The starting design was a 75-residue minibinder modelled against an ATPase from Burkholderia, lying mainly across the target's helices. All structures and outcomes described here were computed, not measured.

Target sequence: MTDRSRNRNALYESTASLSFILYKGGTLHRVFDRIPHPRLAGHLVTERIEGFAPSSIMPRSNNALIPTMDSTTQSGDTDLRDEYAALRERAVMLEEQVPPLLQRISDVLPRISGESELADEHRERLVGARNAAMVSIENYQQAIPFLQTADSIIEQLDKTPERDEDIEWRESLLQRLDELIDVAVVMIDDAQGYFEQAAACDLSSVPKSILED

Starting binder sequence: MRRKHREEFRSFKDYFKEKFREKSGDDDAEEKFRKFWKKAADLAQKAINKSPFPFSFSAFFAEMEPLFDLVLKNV

The predicted pose of the binder on its target:
Amino acid sequence: MTDRSRNRNALYESTASLSFILYKGGTLHRVFDRIPHPRLAGHLVTERIEGFAPSSIMPRSNNALIPTMDSTTQSGDTDLRDEYAALRERAVMLEEQVPPLLQRISDVLPRISGESELADEHRERLVGARNAAMVSIENYQQAIPFLQTADSIIEQLDKTPERDEDIEWRESLLQRLDELIDVAVVMIDDAQGYFEQAAACDLSSVPKSILED
Amino acid sequence: MRRKHREEFRSFKDYFKEKFREKSGDDDAEEKFRKFWKKAADLAQKAINKSPFPFSFSAFFAEMEPLFDLVLKNV
């Protein structure tokens, strides 16, 4: 699983800093404390973010977040972790599969030659497949910030002992994890659908009579 | 069940995708929707991670109407 680990790390690194920076309001408590007016917050927050998110994020207002009885089915820590792990694996598999498919379509499409009705039909089909692959990539990339935030929450859960004094804080983290997963699933499901649409394009069905070498 | 949020988010995405199709021309509708959705997704992630209150998809979606209008006019 070396490729999966490498893809996970690359995915994590390339978007972790960007997501955290775009969450510049993310050191929101710092931004609120230092920049009371929104017109300055974007630049200063981006410059001040250092990656100490857990200690920066634990303000005193955290206990009001958890209506622990909101769920009709109470999910345990293990269930959410399993859902996240499965979702992350789906995202990694899409990152491994969609770009090569896009490349294969992009390699064949310019080789379709001529102005015949047959050539036009195959060009239109491959353009559609290329567009679907591109939209698939856009969708799973939208999920990356959600997955990276979920990673941070899981890390915080691992650092927070299961003690009575931490119950409300842990439930707040689980609530946020659940919400992040629910949104990211929609994006990954859409990315999967577009991938399947692009993959349905049979590149080998393009007649040799209209293909340039 | 927590999957209620997934259904709400799916419905929200489909609803605005169709609104752009109704209000915009052919090719522009897809581009405008993708621009809108990228901004909406960013705001949702921020709201979930930073809000002291449990995330309300219905309240969030109600506030997206002005963003829809802005993207529709400024593309």

On the binder's first helix, Phe9 covered a hydrophobic target patch. Around it, binder Arg2, Arg6, Arg10 and Lys13 paired with target acids Glu83, Asp178, Asp182 and Asp190. The second helix reached target Glu138, Phe146, Thr149, Glu179 and Leu180, and binder Phe55 and Phe57 added further contacts. Each step mutated the parent, the best design up to that point.

## Step 1: positions 9 and 10

The mutations p.Phe9Leu and p.Arg10Lys were made together. Phe9 had rested against target Val183, Val186 and Met187, and Arg10 had formed a salt bridge with target Asp190. Predicted affinity decreased sharply. The variant could not be placed reliably. Both side chains kept their chemical class, so size or shape may have mattered, but their effects were not separable.

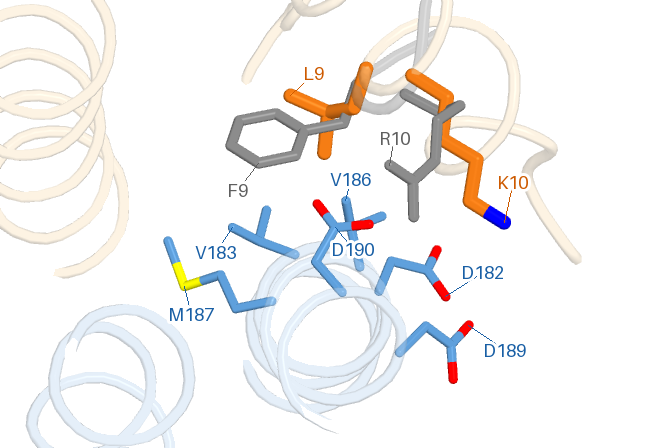
p.Phe9Leu and p.Arg10Lys near target Val183, Val186, Met187 and Asp190, with old side chains gray, new ones orange and target residues blue. Each close-up shows one of several predicted models, with close polar atoms joined by dashes; only those that persist from model to model count as bonds in the text.

## Step 2: position 37

In the second helix, p.Trp37Ser replaced a tryptophan that only grazed target Gln142. The variant scored far below the parent. No dependable binding mode emerged. So slight a contact does not explain the loss; the large ring may have supported the binder's own fold.

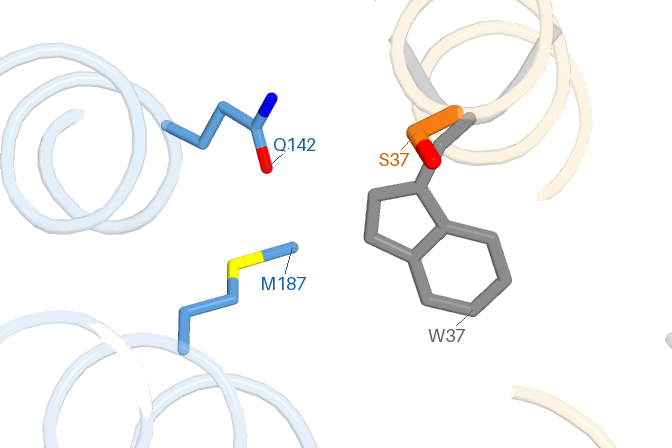
p.Trp37Ser beside target Gln142 and Met187.

## Step 3: positions 46 and 50

p.Lys46Arg and p.Lys50Arg changed second-helix lysines that had no lasting hold on the target. Predicted affinity was essentially unchanged. Neither arginine found a stable partner, which probably made the exchange neutral. The binder moved, gaining a backbone hydrogen bond from Ser51 to target Arg176 while Phe57 left target Val183.

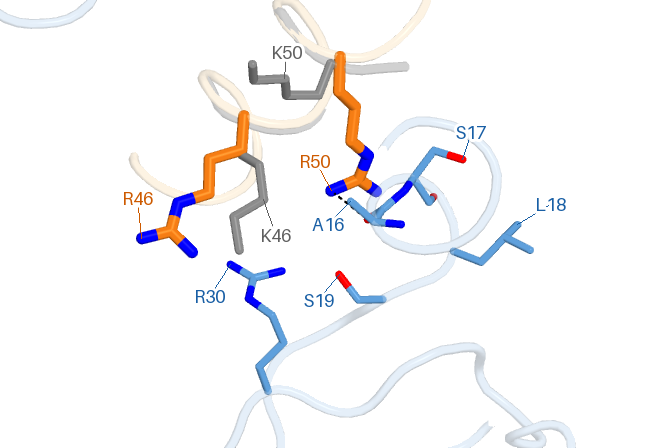
p.Lys46Arg and p.Lys50Arg with target Ser17, Leu18, Ser19 and Arg30.

## Step 4: positions 10 and 57

p.Arg10Glu reversed the charge facing target Asp190, and p.Phe57Leu shortened a third-helix residue touching target Val183. Predicted affinity was much lower. The complex was too uncertain to read. Repulsion from Asp190 was plausible, although the leucine could also have contributed.

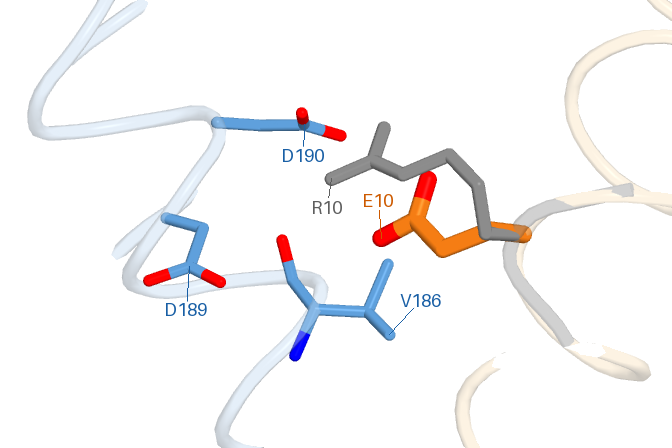
p.Arg10Glu near target Val186, Asp189 and Asp190.

## Step 5: position 13

p.Lys13Gln altered a first-helix lysine that hydrogen-bonded to target Asn139 and paired with target Asp190. This design scored below the parent. Its placement was unresolved. Glutamine can hydrogen-bond but cannot form a salt bridge, suggesting that the charge mattered.

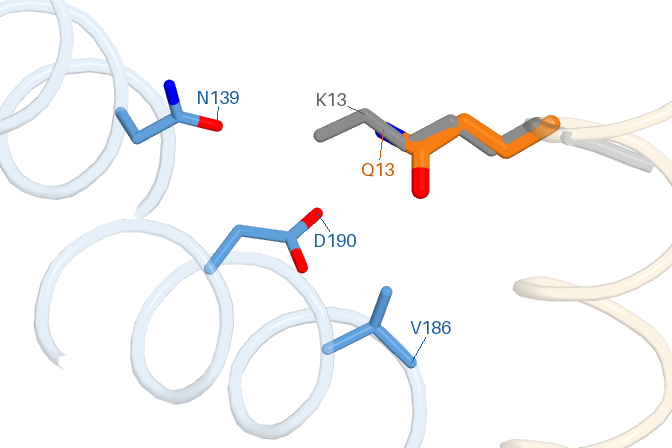
p.Lys13Gln among target Asn139, Val186 and Asp190.

## Step 6: position 9

p.Phe9Ser removed the ring covering target Val183, Val186 and Met187. The variant scored about level with the parent. It bound in a different modelled arrangement, with Ser9 hydrogen-bonded to target Asp182. That rearrangement may have compensated, so the ring was not shown to be dispensable in the original orientation.

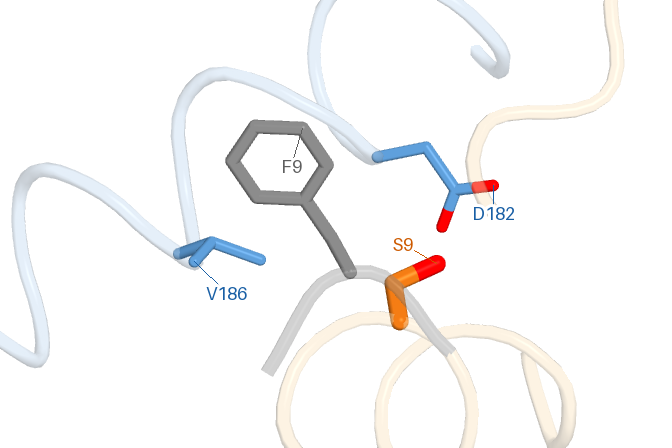
p.Phe9Ser with target Asp182 and Val186.

## Step 7: position 6

p.Arg6Leu replaced a first-helix arginine that bridged target Glu83 and Asp182 and leaned on target Val185. Predicted affinity hardly changed. Leu6 kept the Val185 contact, and the binder repositioned so that Arg3 met target Asp178, Ile181 and Asp182. This substitute charge probably offset the losses, which included binder Phe9, Arg10 and Phe57 parting from target Val186, Asp190 and Val183, respectively.

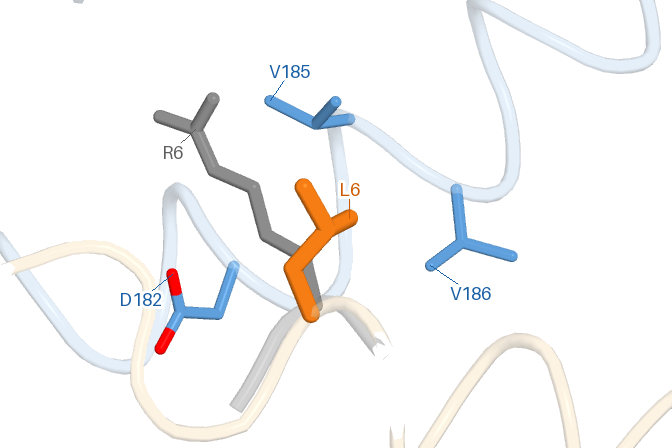
p.Arg6Leu beside target Asp182, Val185 and Val186.

## Step 8: position 9

p.Phe9Asp put a carboxylate in place of the ring on target Val183, Val186 and Met187. Predicted affinity decreased steeply. No credible placement was found. Unlike neutral serine, aspartate would probably be costly to bury there and be repelled by neighbouring target acids.

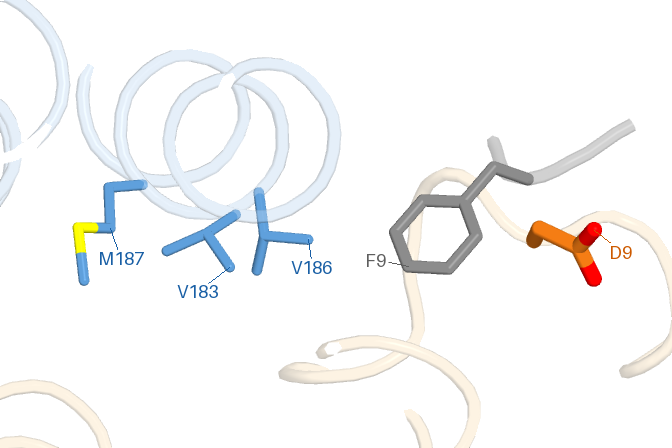
p.Phe9Asp at target Val183, Val186 and Met187.

## Step 9: position 55

p.Phe55Tyr added a hydroxyl to a loop residue engaged in a backbone hydrogen bond with target Glu179. Predicted affinity was lower. The binder adopted another orientation, in which Tyr55 only brushed Glu179. Because the original bond involved backbone, the contacts did not reveal why the hydroxyl was unfavorable.

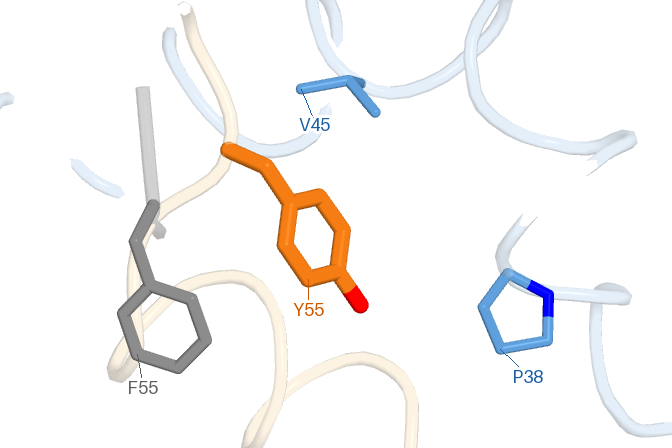
p.Phe55Tyr with target Pro38 and Val45.

## Step 10: positions 6 and 41

p.Arg6Glu was combined with p.Ala41Pro. Arg6 had paired with target Glu83 and Asp182, while Ala41, in the second helix, lightly touched target Phe146 and Met187. The design scored far below the parent. Its docking was uncertain. Charge repulsion, helix disruption by proline, or both could have been responsible.

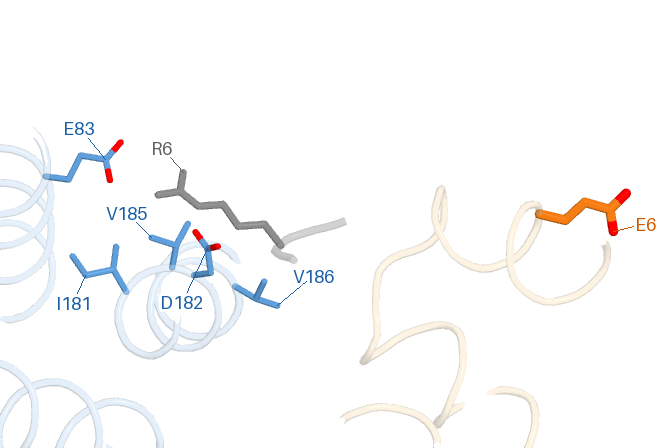
p.Arg6Glu near target Glu83, Asp182 and Val185.

## Step 11: position 49

p.Asn49Leu replaced a second-helix amide lying against target Thr149. Predicted affinity increased, and this variant became the parent. Leu49 retained that contact, and a nonpolar side chain may have been easier to bury there. As the binder resettled, Gln45 hydrogen-bonded to the backbone of target Pro145, and the Ser51 backbone bonded to target Arg176.

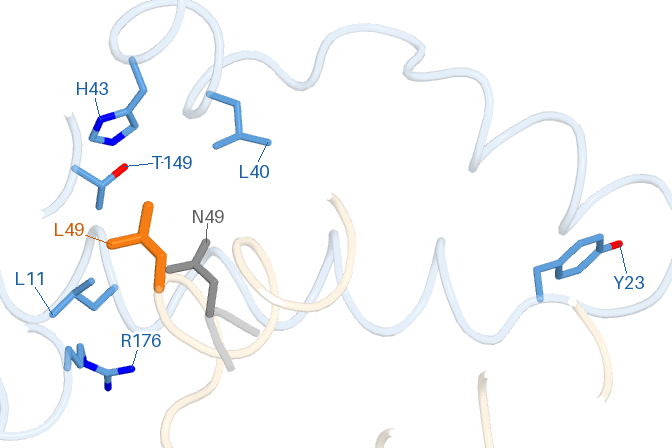
p.Asn49Leu with target Tyr23, Thr149 and Arg176.

## Step 12: position 10

p.Arg10Met changed an arginine that, in the new parent, touched target Val186 and paired with target Asp190. Predicted affinity was far lower. Met10 preserved only the Val186 contact, and binder Arg6 abandoned target Glu83 and Asp182 for Asp189. The positive charge probably helped hold the first helix in register.

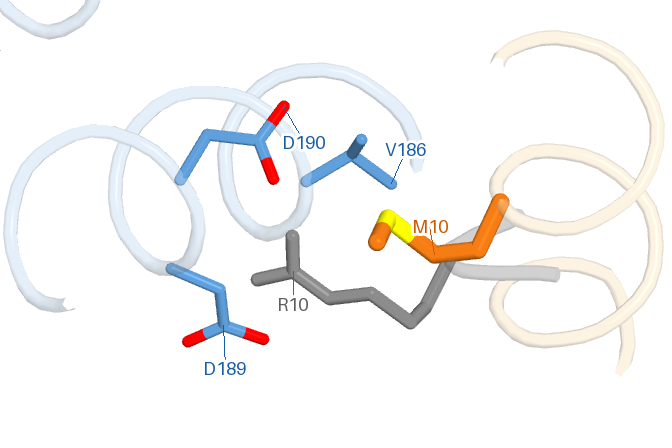
p.Arg10Met beside target Val186, Asp189 and Asp190.

## Step 13: position 45

p.Gln45Glu charged a second-helix residue that lay against target Pro145 and Phe146 and hydrogen-bonded to Thr149 and the Pro145 backbone. The variant scored on a par with the parent. With some repositioning, Glu45 kept everything except the bond to Pro145, for which it lacked a side-chain donor. The similar shape apparently sufficed.

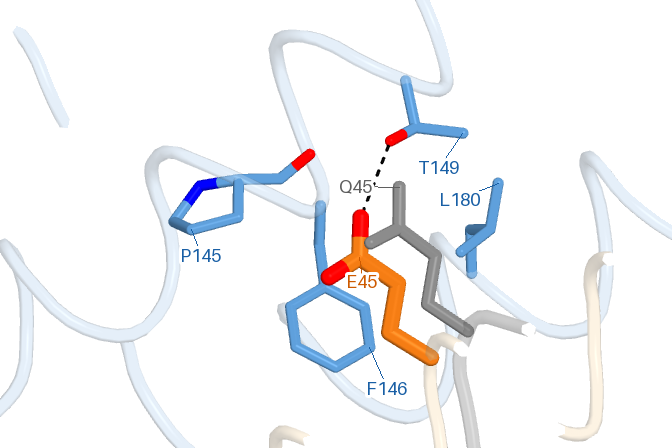
p.Gln45Glu against target Pro145, Phe146 and Thr149.

## Step 14: positions 3 and 10

p.Arg3Gln accompanied p.Arg10Asp. Arg3, in the N-terminal loop, had skimmed target Asp178 and Asp182; Arg10 had engaged target Val186 and Asp190. Predicted affinity decreased. Gln3 had no regular partner, and Asp10 sat near the like-charged Asp190, a likely but not isolated cause. The binder also moved, bringing Glu63 against target Phe20. Why this pair cost less than methionine at position 10 was unclear.

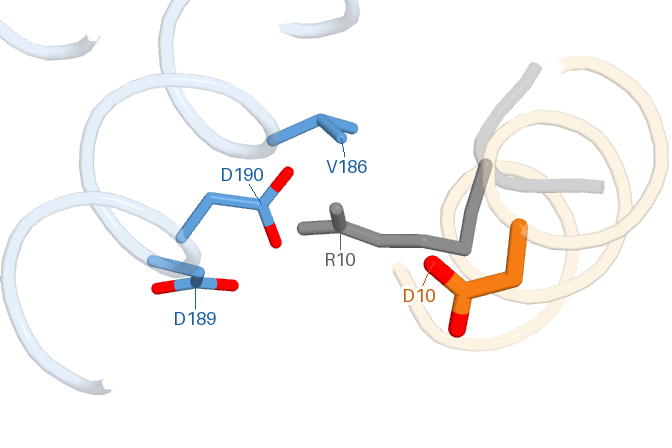
p.Arg10Asp near target Val186, Asp189 and Asp190.

## Step 15: position 17

p.Lys17Tyr replaced a first-helix lysine hydrogen-bonded to target Tyr194. The result scored below the parent. The binder was displaced, and Tyr17 made no persistent target contact. The rigid ring presumably could not reproduce the flexible lysine's reach.

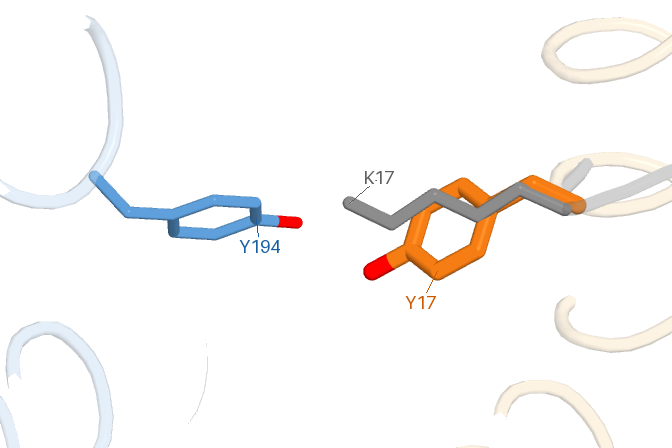
p.Lys17Tyr and target Tyr194.

## Step 16: position 48

p.Ile48Met altered a second-helix residue that touched target Arg176, Glu179 and Leu180 and made a backbone hydrogen bond to Arg176. Predicted affinity was higher, and the mutation was carried forward. Met48 kept those interactions and also reached target Phe146 and Val183, suggesting that a longer, unbranched chain filled the site better. In the adjusted complex, binder Phe9 gained contact with target Met187, while Gln45 lost its bond to target Pro145 and Phe55 no longer lay against target Glu179.

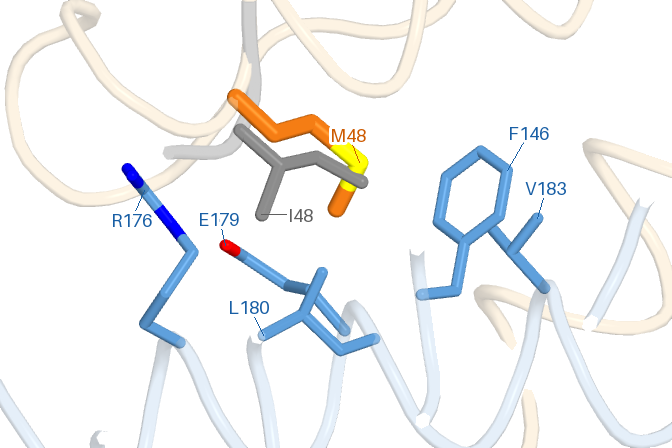
p.Ile48Met among target Phe146, Arg176, Glu179, Leu180 and Val183.

## Step 17: positions 3 and 45

p.Arg3Gly was paired with p.Gln45His. In this parent, Arg3 formed a salt bridge with target Glu83, and Gln45 touched target Pro145 and Phe146 and hydrogen-bonded to Thr149. The variant scored above the parent, and both mutations were kept. His45 maintained those contacts and restored the bond to the Pro145 backbone. Gly3 only grazed target Asp182, but the binder settled with Arg2 against target Leu80 and His5 against Asp178. Either the histidine's donor ring or a more flexible N-terminus could have helped.

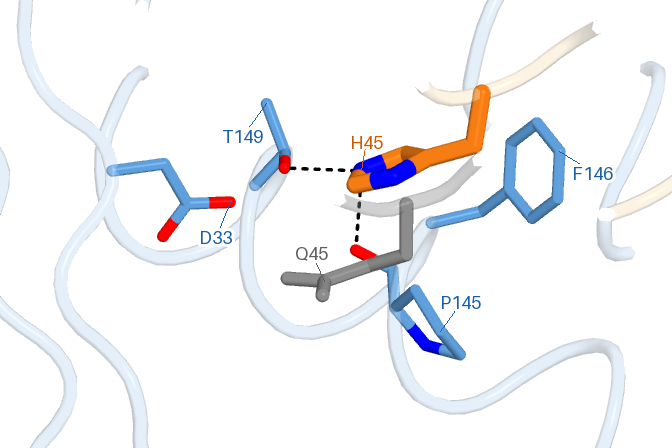
p.Gln45His with target Pro145, Phe146 and Thr149.

## What the predictions favor

The best design combined p.Arg3Gly, p.Gln45His, p.Ile48Met and p.Asn49Leu, and its predicted affinity was far higher than that of the starting design.

Final binder sequence: MRGKHREEFRSFKDYFKEKFREKSGDDDAEEKFRKFWKKAADLAHKAMLKSPFPFSFSAFFAEMEPLFDLVLKNV

In its confidently modelled interface, Leu49 lay against target Phe20 and shared a backbone hydrogen bond with Ile21, while binder Pro52 and Pro54 met target Tyr23 and Gln175.

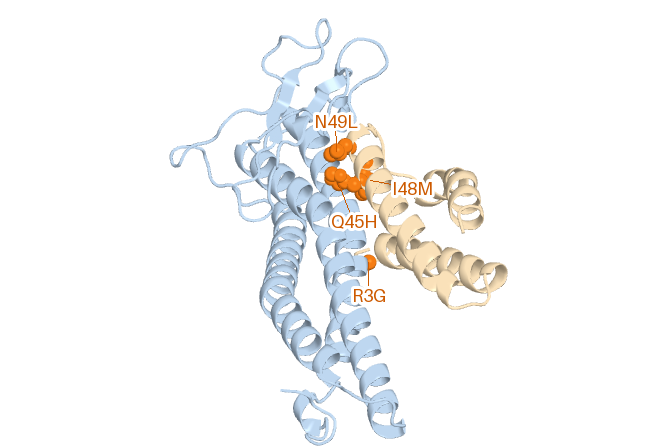
The final complex, with the target pale blue, the binder pale orange and side chains that differ from the start as orange spheres.

The predictions favored positive binder side chains along the target's acidic surface, especially Arg10 and Lys13 at Asp190. Arg2 and Arg6 served target Glu83 and Asp182, although Arg6 was replaceable when a neighbouring arginine took over. Phe9 suited the target's Val183, Val186 and Met187 patch; serine matched it only in another binding mode.

On the second helix, the predictions favored flexible, nonpolar methionine at 48, leucine at 49, and a side chain at 45 that could lie against target Pro145 and Phe146 while hydrogen-bonding to Thr149. They argued for retaining binder Lys17, Trp37 and Phe55, and against aspartate at 9 or loss of charge at 10 or 13. Acids at 6 or 10 and proline at 41 also appeared unfavorable, but were tested only alongside other mutations.